Engineer: An exposed phenylalanine marks this site on an outer membrane beta-barrel protein from Vibrio anguillarum.

The target sequence is: MLFFSLIAPFASAAPYIGLEFGAGGTNATGLHADEKAAQDELEKVGQFKLYGVKYIKDNLRSYFFYQGVASPEVKQNGLDLQNESTQFGLGLDYLHYFSGKFYGLAGVSVGYHNSEFTLSIPSDSFSMNAKDSGMMYEASLGLGYRFGNHFSMEGGYRYGFYEQKFALAEEGTITLKNPSLIYLGFGYKF

The starting minibinder is: SDRRVTIRIRFDPSGDVIEVTFIVERDGRRREATLRARRLPDGTYPETFYEFFYANLYDALYN

Predicted starting complex, target first:
Amino acid sequence: MLFFSLIAPFASAAPYIGLEFGAGGTNATGLHADEKAAQDELEKVGQFKLYGVKYIKDNLRSYFFYQGVASPEVKQNGLDLQNESTQFGLGLDYLHYFSGKFYGLAGVSVGYHNSEFTLSIPSDSFSMNAKDSGMMYEASLGLGYRFGNHFSMEGGYRYGFYEQKFALAEEGTITLKNPSLIYLGFGYKF
Amino acid sequence: SDRRVTIRIRFDPSGDVIEVTFIVERDGRRREATLRARRLPDGTYPETFYEFFYANLYDALYN
């Protein structure tokens, strides 16, 4: 009885799940001057996101997300560098319908990032891993289309209001700030 | 504001590899850095390790 009571509210709302892929950039500072090319590569980011959505109203939805954001691995001048982040949080989207199938969306989210940066100098048998964790905020603007009763596609732009600080270099810290990306998502309504 | 700094030093079983971890917690934010280096034949560690050790120590204490 108690178990069924806890499930009933979720069952009365049509659950919606999805996944999302994104690509874009961030802003890196704090690398030594001789590492400028590495900085440019570390400013590239890719994203994968899983999310679960509950519609509060036809034009207002909340969601929980779990996502990964990473730069490509950079190998330059005997240095091996990589950045990656695991993130989770809650968001809220407002939807504006242009038709029964086509809609715009604008959203905000708050979450927590657990990020790390790895540096290796194999010739010196030296390696370093730096971690940073903290609050994160995002805003998004996009368009969506519903295919039938169950499937949807969404695409848009996402901007992050957060930074990642890693204590790595002789100059103190490497900072990655305000990632922005274009995303494409796919959702399924049960 | 409260700052908590932890510095942990470990060696592998042979004593050849040093691992130093700096952990700073402040205002709901946690940063850490872990350095690893292998001992040279003369018994010292690479200059790169010492350079990064002092840079991270400074960052942990003052940033």

How do they meet?

Analyst: Every structure and binding effect here is predicted by computation, not measured in a laboratory. The binder's third strand pairs with the target strand running from S125 to S133, while its first helix covers that phenylalanine, F126, and nearby side chains. The binder has 63 residues, so all higher numbers belong to the target. Each edit is made on the best design so far and stays only if it improves on it.

Engineer: The first round is R36V, in the third strand, where the arginine's backbone hydrogen-bonds to that of target S127. What happens?

Analyst: The modelled interaction gets much weaker, with no reliable placement of the binder. Valine can make the same backbone bond, so that contact doesn't explain the loss.

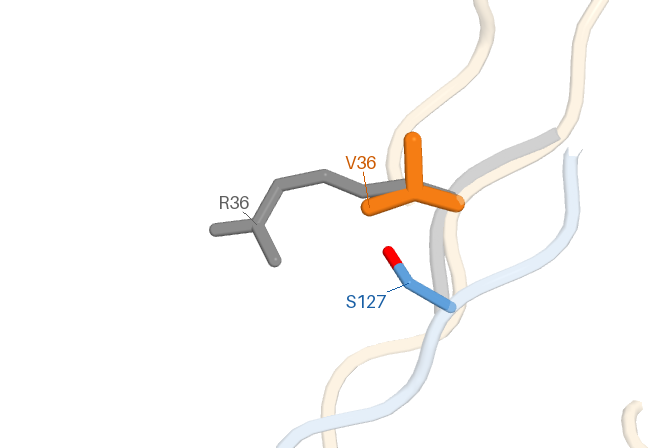
R36V beside target S127, with the old side chain gray, the new one orange and target residues blue. In every panel, a dashed line is a polar contact in that particular model; the discussion ignores those that don't recur across predictions.

Engineer: What about F49I? That helix phenylalanine rests against target F126.

Analyst: Predicted binding weakens sharply, and the binder's position becomes uncertain. The smaller, branched isoleucine probably cannot replace the packing between two aromatic rings.

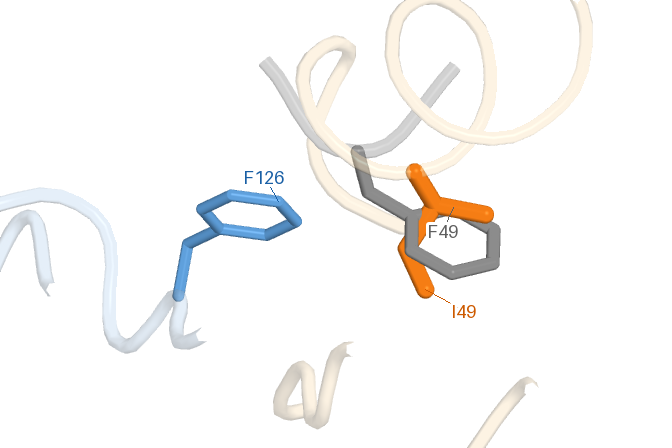
F49I with target F126.

Engineer: L40N changes a loop leucine that has no lasting target contact. How does it fare?

Analyst: The modelled interaction is far weaker, and no convincing complex forms. Contacts offer no explanation, though leucine may support the binder's own fold.

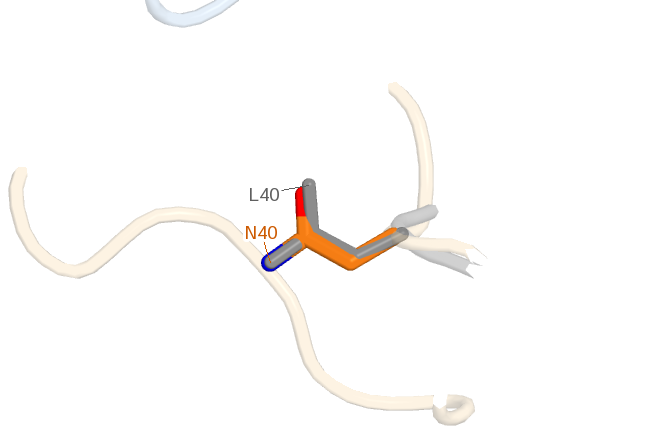
L40N, with no target residue close enough to draw.

Engineer: In the helix, T48 hydrogen-bonds to target D124 and touches F126. What does T48L do?

Analyst: It greatly weakens the computed interaction, leaving the docking unresolved. Leucine lacks a hydroxyl for the aspartate, and its extra bulk may fit poorly.

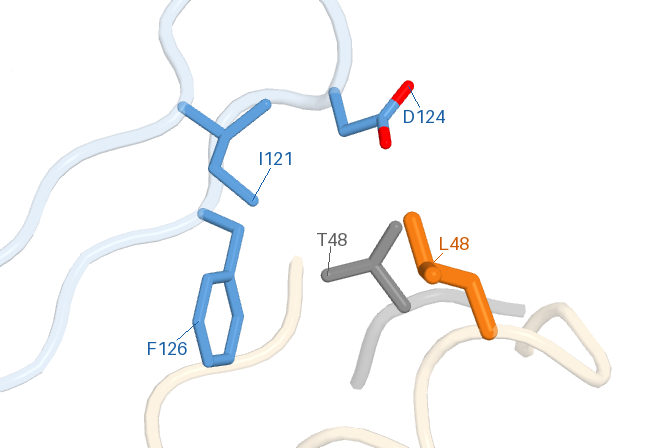
T48L with target I121, D124 and F126.

Engineer: And L35S, at a third-strand leucine lying against target F126 and M128?

Analyst: Expected binding is much weaker, without a dependable bound arrangement. A small, polar serine probably leaves those greasy side chains uncovered.

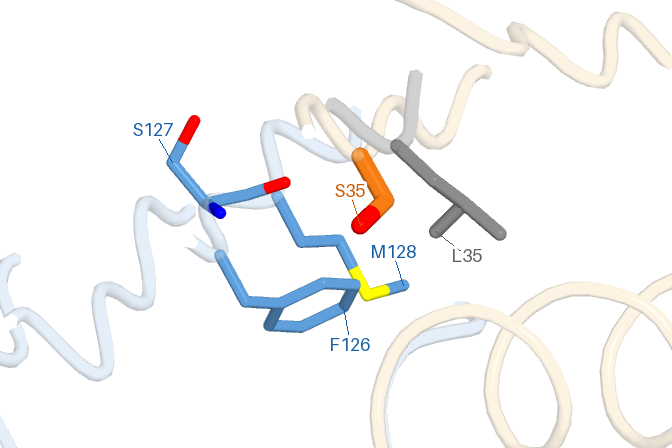
L35S with target F126, S127 and M128.

Engineer: Its neighbour T34 pairs backbone to backbone with target N129. What comes of T34S?

Analyst: A far weaker modelled interaction, with no clear binding position. Serine keeps the hydroxyl but loses the branching that favors a strand, which may loosen the pairing.

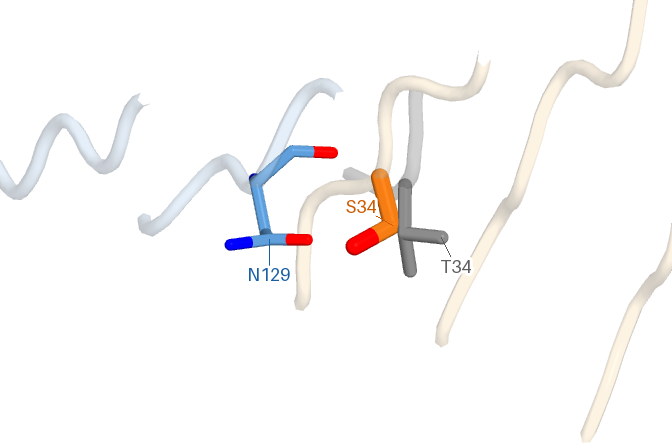
T34S with target N129.

Engineer: R31, on the same strand, leans on target D132. What about R31E?

Analyst: The predicted interaction loses much of its strength, and the complex is poorly defined. Reversing the charge likely sets two repelling carboxylates side by side.

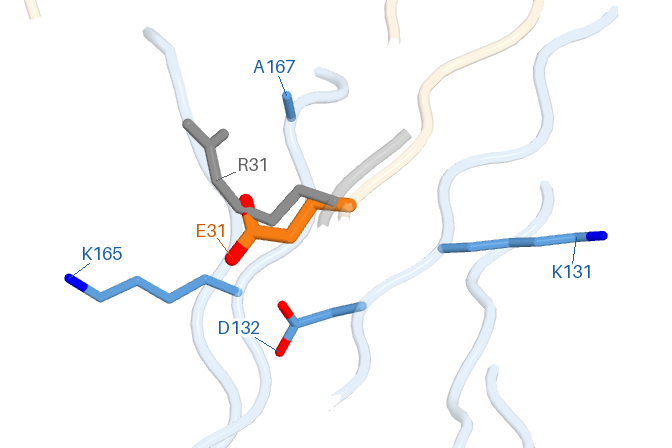
R31E with target K131, D132, K165 and A167.

Engineer: A37L replaces a strand alanine that only grazes target S125 and F126. What follows?

Analyst: Modelled binding gets far weaker, and the binder finds no settled place. Leucine may need more room than the paired strands allow. The starting design remains the best design so far.

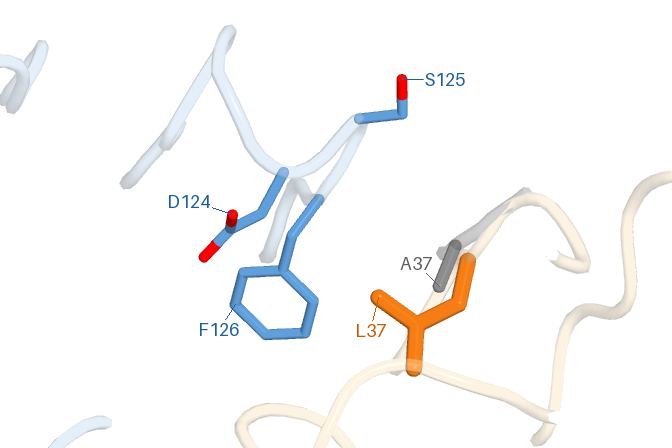
A37L with target D124, S125 and F126.

Engineer: D12 sits in a binder loop, without consistent target contact. How does D12S turn out?

Analyst: The modelled interaction gets stronger, so D12S is carried forward. Serine has no regular target partner either, and binder R29 loses its hydrogen bond to the backbone of target E163. The contacts don't explain the gain; an effect on loop shape or overall charge is possible.

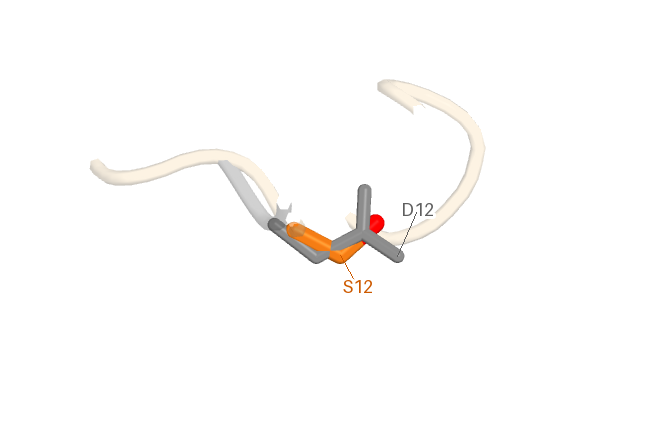
D12S, with no target residue close enough to draw.

Engineer: In that design, helix residue E51 just brushes target A169. What does E51D bring?

Analyst: A much stronger modelled interaction, and E51D joins D12S in the best design so far. Aspartate still only skims A169. Elsewhere, binder R31 now lies against target K165 and hydrogen-bonds to its backbone, while binder D59 gains a hydrogen bond to target T173. These may account for the gain, though how the shorter acid encourages them is unclear.

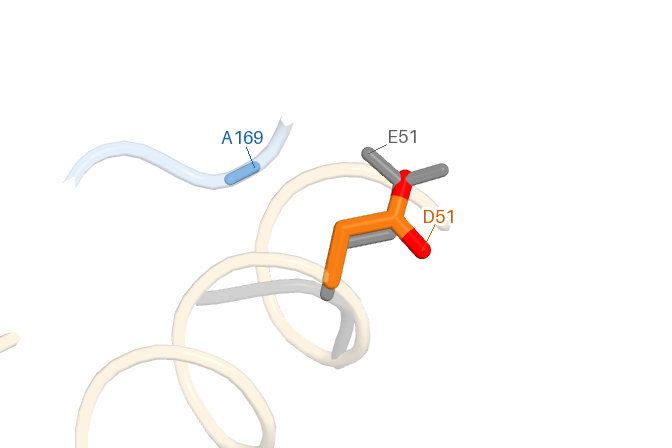
E51D with target A169.

Engineer: This round repeats R36V on the updated design, where R36 still pairs with the backbone of target S127. What happens here?

Analyst: The predicted interaction is again far weaker, with no trustworthy docking. Valine generally suits strands, so the repeated loss suggests that arginine's side chain contributes something the contacts don't reveal.

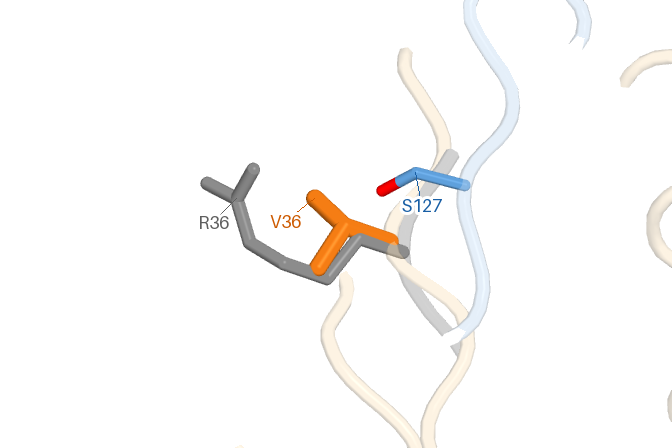
R36V with target S127.

Engineer: What about A55S, where the helix alanine nestles against target A169?

Analyst: Computed binding weakens greatly, and the binder's placement is doubtful. A hydroxyl is probably costly to bury in this small nonpolar contact, and serine also favors helices less.

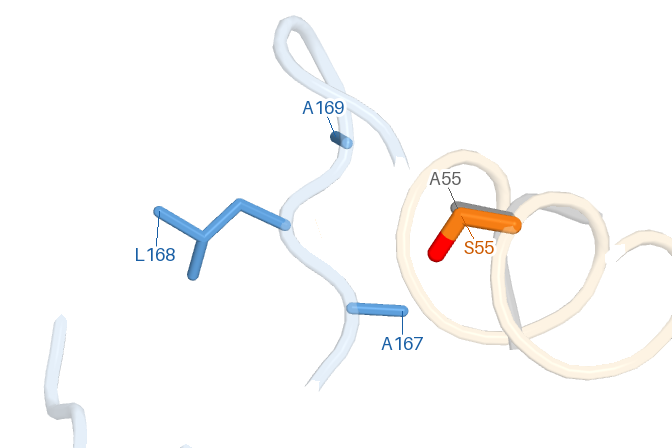
A55S with target A167, L168 and A169.

Engineer: Back at T34, with its backbone bond to target N129, how does T34I do?

Analyst: The modelled interaction comes out much weaker. That bond survives, but the binder shifts: R31 loses its hold on target K165, and T48 no longer packs against target D124. Since serine also does poorly, this position may need threonine's combination of branching, modest size and a hydroxyl.

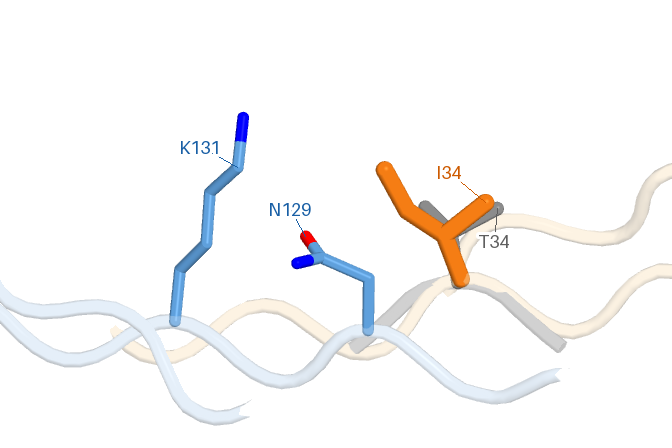
T34I with target N129 and K131.

Engineer: I23T is in the binder's second strand, at a residue with no sustained target contact. What is the result?

Analyst: Far weaker predicted binding. Threonine doesn't engage the target either, so the cause is presumably indirect, perhaps poorer packing within the binder.

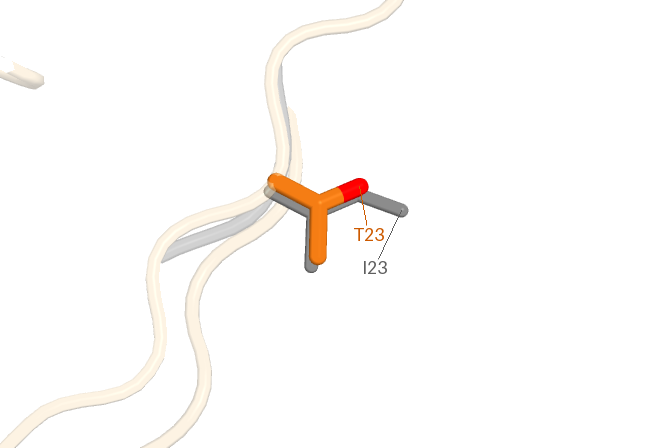
I23T, with no target residue close enough to draw.

Engineer: In the third strand, E32 shares a backbone hydrogen bond with target K131. And E32F?

Analyst: That makes the modelled interaction much weaker, with no well-defined complex. Glutamate forms a salt bridge with this lysine in the starting design, so its charge may help even without a steady bridge. Phenylalanine offers no such charge.

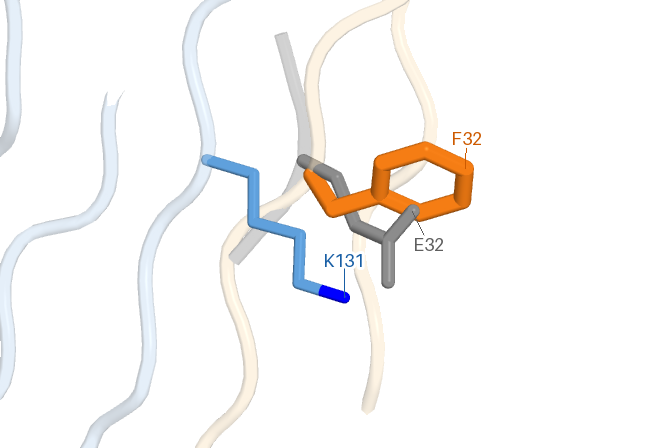
E32F with target K131.

Engineer: Next along the strand, A33 sits against target A130. What does A33M change?

Analyst: Expected binding becomes far weaker. Methionine reaches target M128 and L168 as well as A130, and binder E32 regains its salt bridge with K131. However, binder R29 loses a salt bridge with E163, along with an unfavorable approach to K165, and R31 stops packing against D132. The added bulk seems to disturb the neighbouring arginines, outweighing the new contacts.

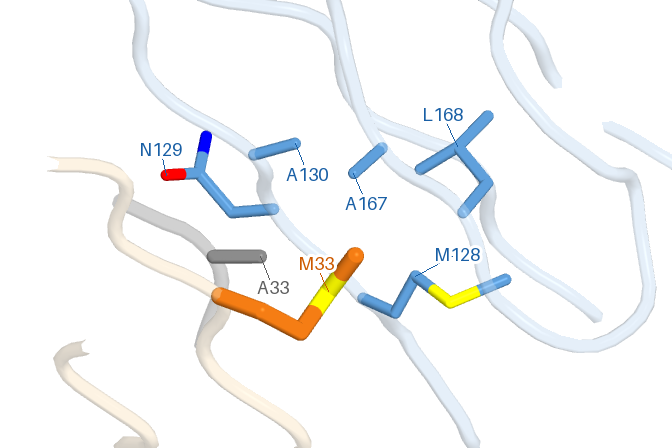
A33M with target M128, N129, A130, A167 and L168.

Engineer: P46, in the loop before the helix, rests on target D124. How about P46S?

Analyst: The computed interaction weakens steeply, leaving the bound arrangement uncertain. Proline's ring probably provides both a packing surface and a stiff approach to the helix.

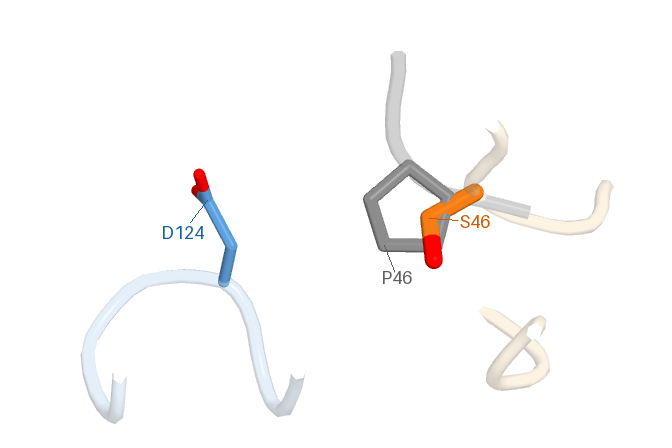
P46S with target D124.

Engineer: And A33T, at the strand alanine facing target A130?

Analyst: Modelled binding is much weaker. Threonine touches both M128 and A130, but binder R31 loses its packing and hydrogen bond with K165, and T48 its packing with D124. As with methionine, a larger side chain here appears to spoil the fit elsewhere.

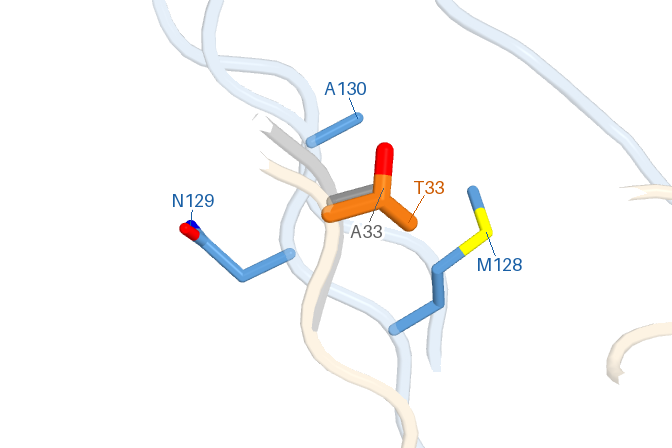
A33T with target M128, N129 and A130.

Engineer: Which design is best overall?

Analyst: The one carrying D12S and E51D. Its modelled interaction is much stronger than the starting design's, and its interface is predicted with confidence.

Its sequence is: SDRRVTIRIRFSPSGDVIEVTFIVERDGRRREATLRARRLPDGTYPETFYDFFYANLYDALYN

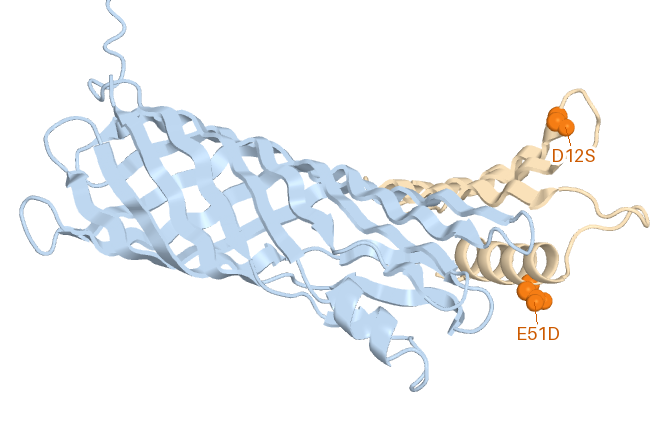
The final complex, with the target pale blue, the binder pale orange and the side chains from D12S and E51D as orange spheres.

Engineer: What does this target want from a binder?

Analyst: The predictions favor a strand that pairs with the target's backbone through binder R30, E32, T34, R36 and R38. Side chains matter even there: glutamate at 32, threonine at 34 and arginine at 36 beat the alternatives tried.

They also favor hydrophobic cover around target F126 and M128, from binder L35 and the aromatic F49 and F52, although F52 is untested by any edit. Alanine suits binder positions 33, 37 and 55, and proline suits 46. Around that patch, binder R29 and R31 offer positive charge to target D132, T48 offers a hydroxyl to D124, and D59 bonds to T173. Serine at 12 and aspartate at 51 are preferred despite little or no direct contact.

The predictions argue against enlarging those alanines, putting serine in the nonpolar contacts, placing an acid opposite target D132, or making binder I23 and L40 polar just because they lack target contacts.